Researcher: The target is a Fido domain-containing protein, with this sequence: MYYLSLNDAIRIHDEMVSSYGGTLGIRDEKLLESAVFRCQASFGGEDLYRDIFEKAAAIFHGIIFDHPFIDGNKRAAVACAIEFLERNAQVFIASNDEVVAFPLWVERNRPEIEEIARWFKRRCRRLTKRRKSEEDSKSD

The starting minibinder is: MKRKPPFQVLLLLKVLKRIAEENGDASDELAEFMRAVENGDFEAALEILDRLADSSTNEEFLEVLEAMIDVVREELEEFRRR

The two are predicted to dock like this:
């Protein structure tokens, strides 16, 4: 399982600001840390977010609602969630209107993590690997 | 004046750049593609993607590239419509 680093999230955010405008900077570094690492949380030895889509939703939710950056939190939330999914063997496919509208809808409606996870899951396809159909295969 | 790229185009471009860097492919053509998008020249953008598809043998890159082609075609259709 690949997880984003704090530096990954900052790089992704800075790319969004560079492309779409806004003020660079981290408003609250501890909230950013929490948002990025929340998906690894466990309780009683079990992951709190059990699949990659719930984990992506946790990253997304944390950035949207805790606003760790000065600007570009909505775009950073989408982009971080998608990069997490992509690095875990998915490709995210949606219309441009959908990716723009969804974070706005989430901010207004405050859906549960499970609903956010389903939104991402329905828009992802598993990437084809060089060694097809080898699930959980250890390389050697 | 540069146009801001459609958000989904930027998202897929980040994925293509990462795969290309991992496999030593195609970074100059991806920069050319983004410049075409920023100029609003979606026809030129599609031509560059077709060249990339023809020249790559990386299955992951090609899958993401096909998704990019679909998005850019949808943007071009919307532009032509009104």
């Amino acid at each position: 399982m690949y997880y984003l680093s704090l530096n990954d999230a900052i790089r992704i955010h800075d790319e969004m600001v560079s492309s779409y405008g806004g003020t660079l900077g981290i408003r609250d570094e501890k909230l950013l840390e929490s948002a990025v690492f929340r998906c690894q949380a466990s309780f009683g030895g079990e992951d709190l977010y059990r699949d990659i889509f719930e984990k992506a939703a946790a990253i997304f939710h944390g950035i949207i609602f805790d606003h760790p950056f000065i600007d570009g939190n909505k775009r950073a939330a989408v982009a971080c969630a998608i990069e997490f999914l992509e690095r875990n063997a998915q490709v995210f496919i949606a219309s441009n209107d959908e990716v723009v509208a969804f974070p706005l809808w989430v901010e207004r409606n405050r859906p549960e993590i499970e609903e956010i996870a389903r939104w991402f899951k329905r828009r992802c396809r598993r990437l084809t690997k060089r060694r097809k159909s080898e699930e959980d295969s250890k390389s050697d | 004046m540069k146009r801001k790229p459609p958000f989904q185009v930027l998202l897929l471009l980040k994925v293509l750049k990462r795969i290309a860097e991992e496999n030593g492919d195609a970074s100059d053509e991806l920069a050319e593609f983004m410049r075409a998008v920023e100029n609003g020249d979606f026809e030129a953008a599609l031509e560059i993607l077709d060249r990339l598809a023809d020249s790559s043998t990386n299955e992951e890159f090609l899958e993401v590239l096909e998704a990019m082609i679909d998005v850019v075609r949808e943007e071009l259709e919307e532009f032509r419509r009104r």

Modeller: All structures and binding changes here are computed rather than measured, and reflect how a structure prediction model rates each variant's interface.

Researcher: Is the K4T variant predicted to outperform the starting design at binding?

Modeller: No, it is predicted to underperform by a wide margin. Binder K4 sits in a loop ahead of the first helix, where it lies against target Y20 and hydrogen-bonds to that residue's backbone. With threonine, the binder has no reliable placement on the target. Threonine is probably too short to supply both contacts.

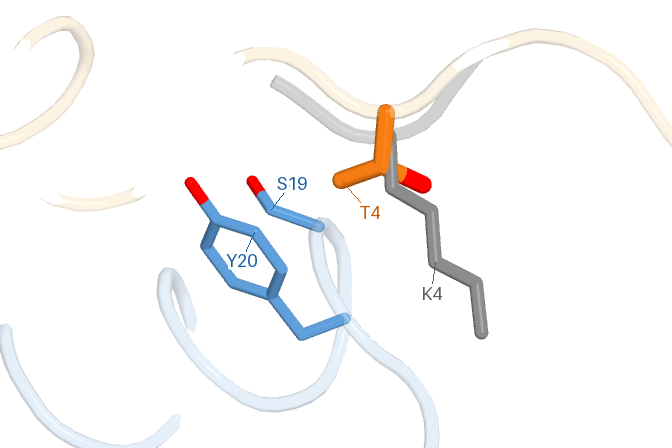
K4T beside target S19 and Y20, with the old side chain gray, the new one orange and the target's residues blue. Here and below, any dashes link polar atoms that lie close in one sampled model; some don't hold up in repeat predictions, and the text doesn't count them.

Researcher: Is P5A expected to harm or help the complex?

Modeller: Harm it, severely. Binder P5, in the same loop, rests on target Y20 and hydrogen-bonds to it through the backbone. Alanine has the same backbone carbonyl, yet the model finds no convincing complex. It may offer too little surface or rigidity to hold this design's loop in place.

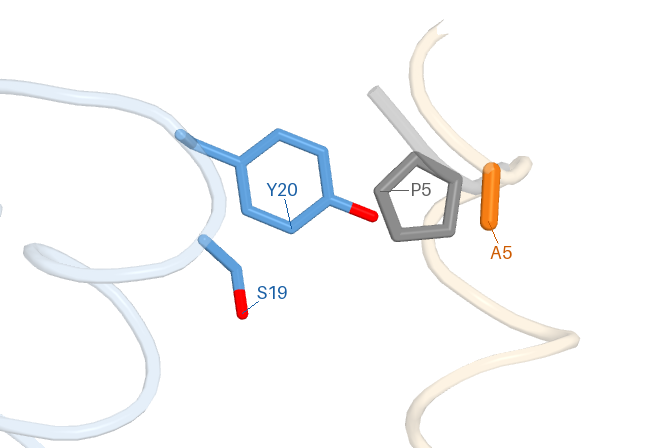
P5A, shown with target S19 and Y20.

Researcher: Does F7D reduce predicted binding?

Modeller: Yes, sharply. Binder F7, in the first helix, nestles among target M16, Y20, R75, V78 and V99, while its backbone hydrogen-bonds to N96. With aspartate, the docking becomes uncertain. A small, charged group is likely costly to bury in this mostly nonpolar patch, even with target R75 nearby.

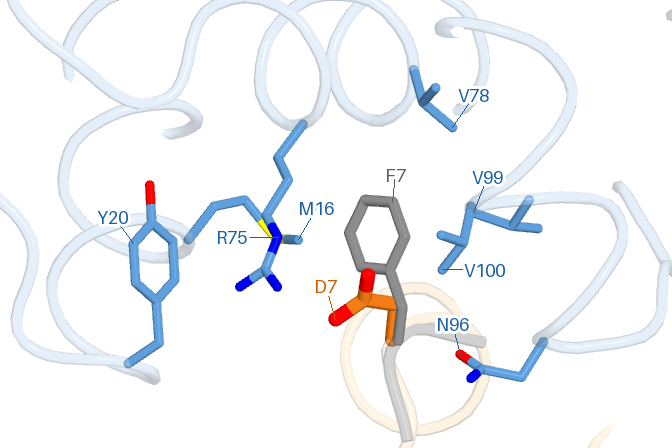
F7D among target M16, Y20, R75, V78, N96, V99 and V100.

Researcher: Consider P5V. Does it raise, lower or preserve modelled binding?

Modeller: It lowers it greatly in the model. Valine brings more nonpolar bulk than alanine, but again no dependable pose emerges to retain proline's contacts with target Y20. Similar size and greasiness do not seem to be enough in this design. The starting design stays the current lead.

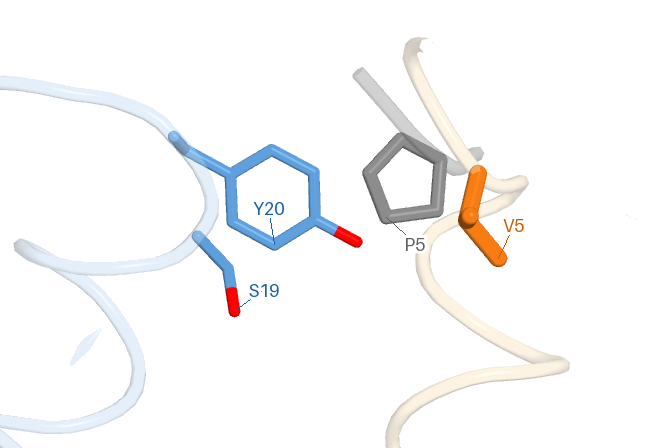
P5V next to target S19 and Y20.

Researcher: Is it true that K4F would leave predicted binding unaffected?

Modeller: No, it would drop steeply. Phenylalanine could in principle lie against target Y20, but its side chain cannot donate lysine's hydrogen bond, and the model cannot settle on a complex. Together with threonine, this suggests that binder position 4 needs both reach and a polar tip.

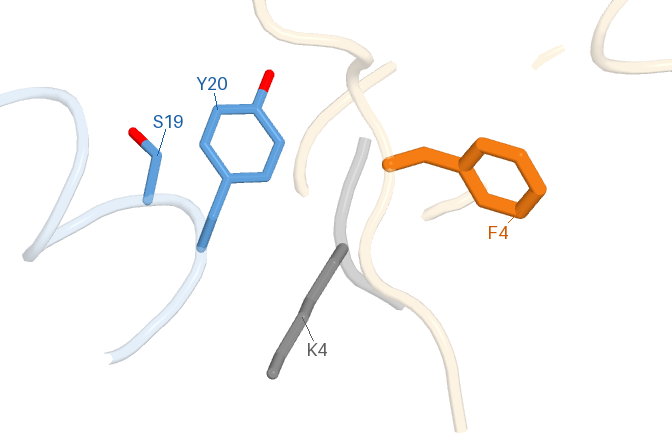
K4F alongside target S19 and Y20.

Researcher: Does the Q8N variant outperform the current lead in the predictions?

Modeller: Yes, it is predicted to bind better, and it becomes the current lead. Binder Q8, in the first helix, touches target A94, N96 and V99. Asparagine, one carbon shorter, lies against S95 and N96 instead. It keeps both the side-chain hydrogen bond to the backbone of target A94 and the backbone hydrogen bond to N96. Binder E63, in the fourth helix, also gains contact with target L127. The shorter amide may let the binder sit more snugly against the target loop.

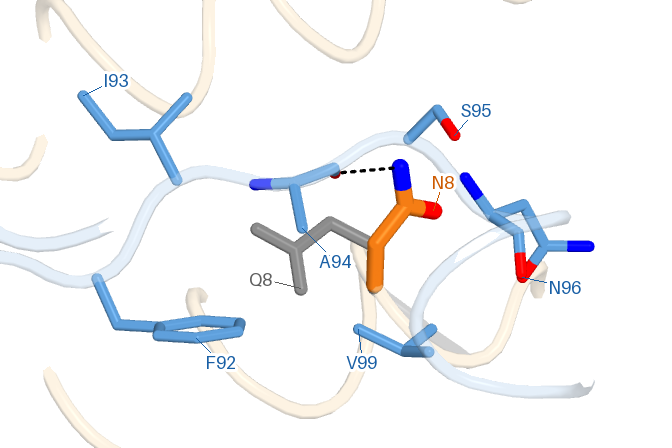
Q8N with target F92, I93, A94, S95, N96 and V99.

Researcher: Is N8V harmful or helpful to the modelled complex?

Modeller: Very harmful. Valine still touches target S95 and N96 and keeps the backbone bond to N96, but it has no amide to bond with A94. Binder E63 also loses its contact with target L127. Glutamine and asparagine both make the A94 bond, so it probably matters a good deal. Asparagine stays.

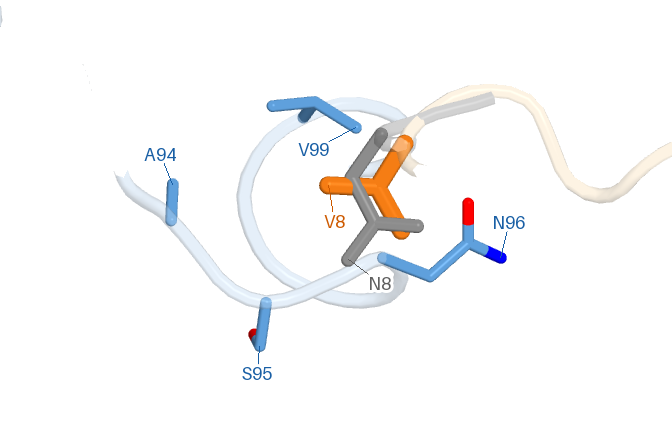
N8V near target A94, S95, N96 and V99.

Researcher: Is E22M expected to reduce binding?

Modeller: Yes, predicted binding falls, so glutamate stays. Binder position 22 lies further along the first helix, and neither side chain makes a consistent contact with the target here. The contacts therefore do not explain the loss.

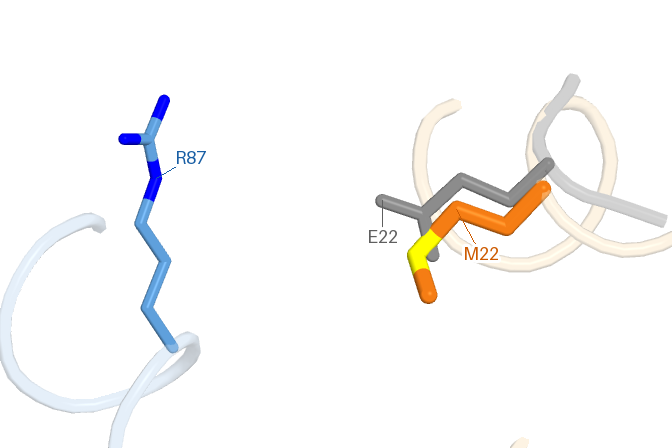
E22M, drawn with target R87.

Researcher: Consider V15H. Does predicted binding rise, fall or hold?

Modeller: It rises greatly, and this variant becomes the current lead, carrying Q8N with it. Binder V15, in the first helix, only leans on target E86. Histidine keeps that contact, adds a hydrogen bond to E86 and extends to V91 on a target strand. Binder E63 also gains a hydrogen bond to the backbone of target K129. The larger side chain may fill space that valine leaves open, though this variant alone cannot separate shape from hydrogen bonding.

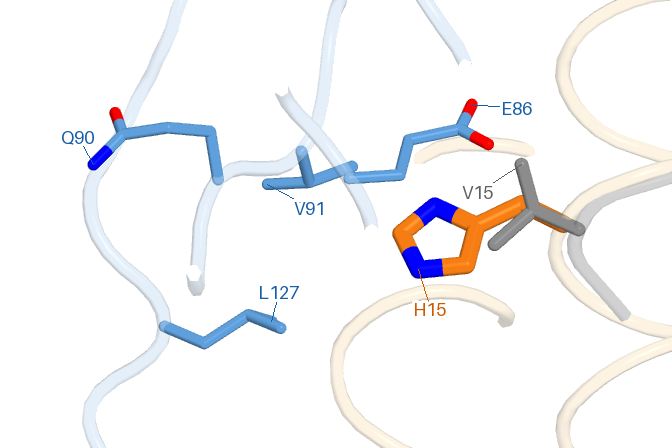
V15H with target E86, Q90, V91 and L127.

Researcher: Is it true that F7R would make no difference to modelled binding?

Modeller: No, it would drop heavily, leaving no trustworthy pose. Arginine would put a positive charge where the binder's phenyl ring meets target M16, V78 and V99, and close to the like charge of R75. With aspartate also faring badly, this patch seems to resist charge of either sign.

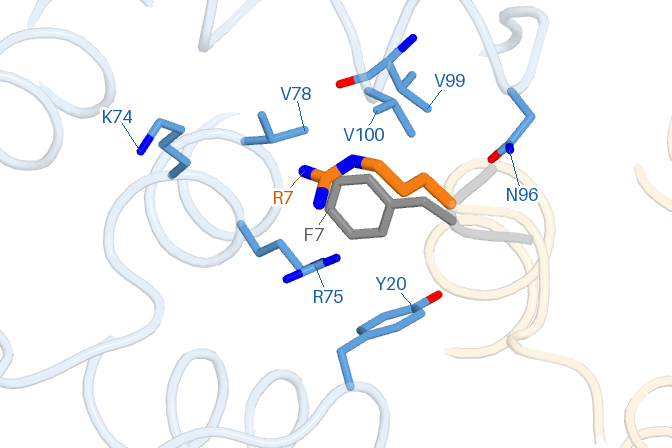
F7R laid onto the earlier design's pose, with target Y20, K74, R75, V78, N96, V99 and V100.

Researcher: Is the L12S variant predicted to outperform the current lead?

Modeller: No, they perform alike in the model. Binder L12, in the first helix, only grazes target V91 and F92, and serine makes no lasting contact. Elsewhere, binder V64, V71 and E75 pick up target L127, I93 and N96 respectively, while binder P6 loses N96. The leucine seems to contribute little to this interface, but with no gain from the edit, it stays.

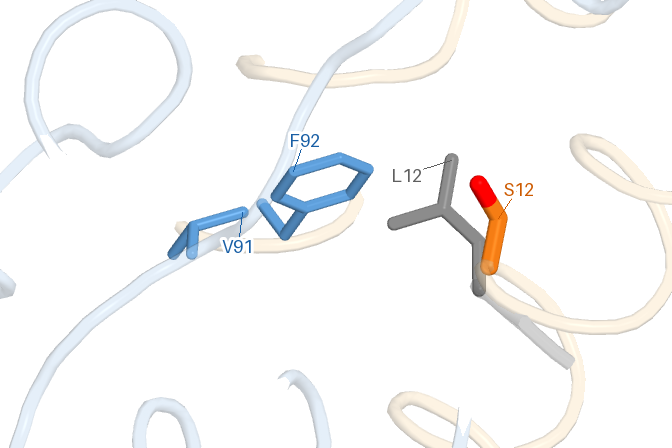
L12S beside target V91 and F92.

Researcher: Does E59P harm or help the predicted complex?

Modeller: Neither; it is roughly neutral and is not kept. Binder E59, in the fourth helix, rests against target K129, whereas proline just brushes K129 and R130. Proline often disrupts helices, but it may be tolerated here because the position is near the helix's start. The glutamate's contact appears dispensable.

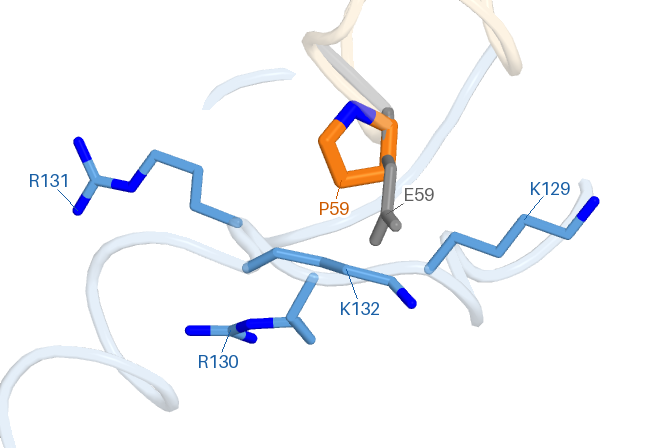
E59P near target K129, R130, R131 and K132.

Researcher: Does H15L reduce the expected binding?

Modeller: No, predicted binding holds. Leucine loses the hydrogen bond to target E86 but still lies against E86 and V91. That suggests histidine's advantage over valine comes mainly from reaching V91, which leucine also does, and that the hydrogen bond is optional. The current lead keeps histidine.

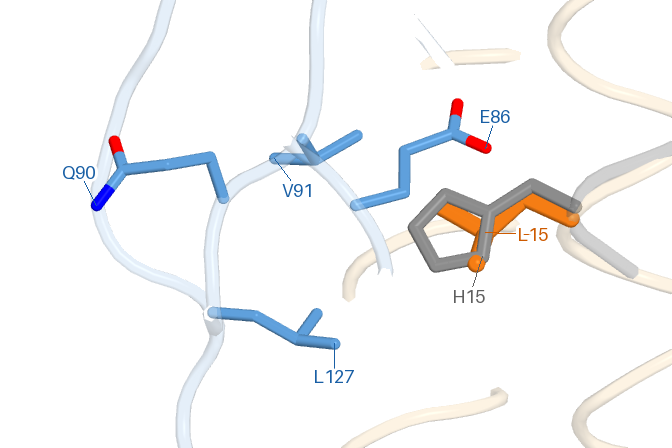
H15L with target E86, Q90, V91 and L127.

Researcher: Consider E60I. Does it raise, lower or preserve binding in the model?

Modeller: It preserves it, and is not adopted. In the current lead, binder E60, in the fourth helix, touches target L127. Isoleucine touches K129 and R130 instead. Although this target loop is rich in positive charge, losing the acid has no evident cost, perhaps because one peripheral contact replaces another.

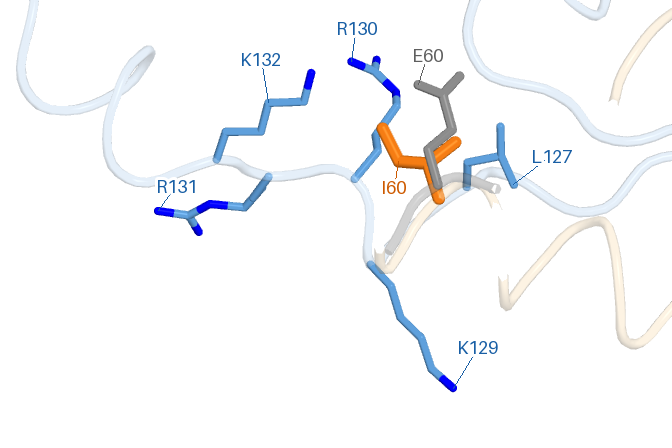
E60I along target L127, K129, R130, R131 and K132.

Researcher: Is it true that F7L would leave predicted binding unaffected?

Modeller: Yes, essentially unaffected, so phenylalanine stays. Leucine gives up target M16, R75 and V78, but keeps Y20, V99 and the backbone bond to N96. It adds contact with V100 and a backbone hydrogen bond to Y20. Meanwhile, binder L11 loses target I82, and binder E78 comes near the like charge of target D97. Set against aspartate and arginine, this suggests the patch needs a sizeable hydrophobic group, which need not be aromatic.

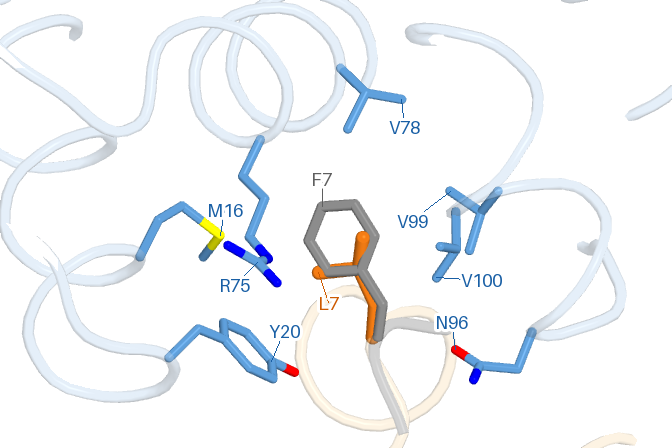
F7L among target M16, Y20, R75, V78, N96, V99 and V100.

Researcher: Is the P5M variant expected to outperform the current lead?

Modeller: No, their predicted binding is much the same. Methionine keeps the backbone hydrogen bond to target Y20, though it loses proline's packing there. So proline's ring is not essential in the current lead. Alanine and valine were placed in the starting design, so the difference could reflect either methionine itself or a binder now better held by Q8N and V15H. Proline stays.

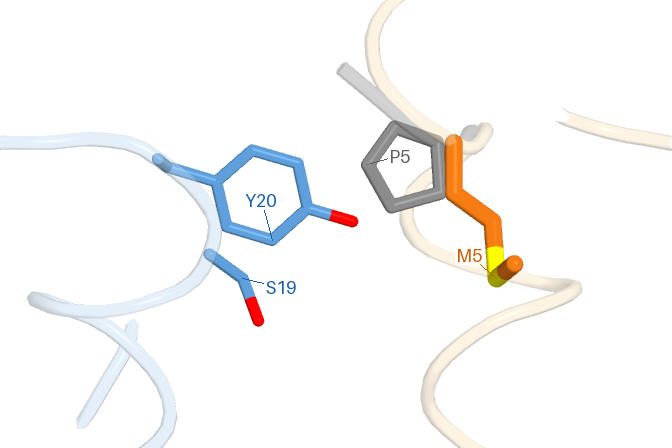
P5M beside target S19 and Y20.

Researcher: Which design comes out best overall?

Modeller: The Q8N/V15H variant, which has a confidently modelled interface and is predicted to bind far better than the start. Its sequence is: MKRKPPFNVLLLLKHLKRIAEENGDASDELAEFMRAVENGDFEAALEILDRLADSSTNEEFLEVLEAMIDVVREELEEFRRR

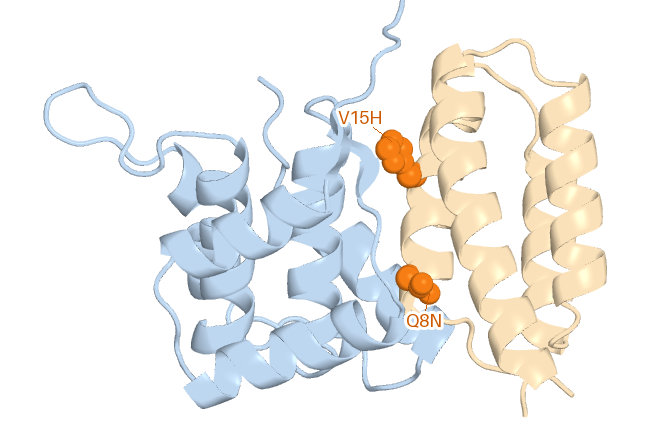
The whole final complex, with the target pale blue, the binder pale orange and the side chains that differ from the start as orange spheres.

Researcher: What does this target want from a binder?

Modeller: The predictions favor an interface carried by the binder's first helix and the loop before it. They favor lysine at position 4, bonding to the backbone of target Y20, and phenylalanine or leucine at 7, against the nonpolar patch around Y20 and V99. Position 8 does best with asparagine's short amide, bonding to the backbone of target A94. Position 15 suits histidine or leucine, long enough to span target E86 and V91. Proline is the safest choice at 5, though methionine is tolerated in the improved design.

In the final model, binder L10 and L11 add hydrophobic packing, K14 forms salt bridges with target E15 and E83, and E63 bonds to target T128 and K129, but no edit tests these. Binder E22 pairs with target R131 in that model and is worth keeping. Positions 12, 59 and 60 each tolerate a very different side chain.

The predictions argue against charge at binder position 7, threonine or phenylalanine at 4, valine at 8 and methionine at 22, and, at least in the starting design, alanine or valine at 5.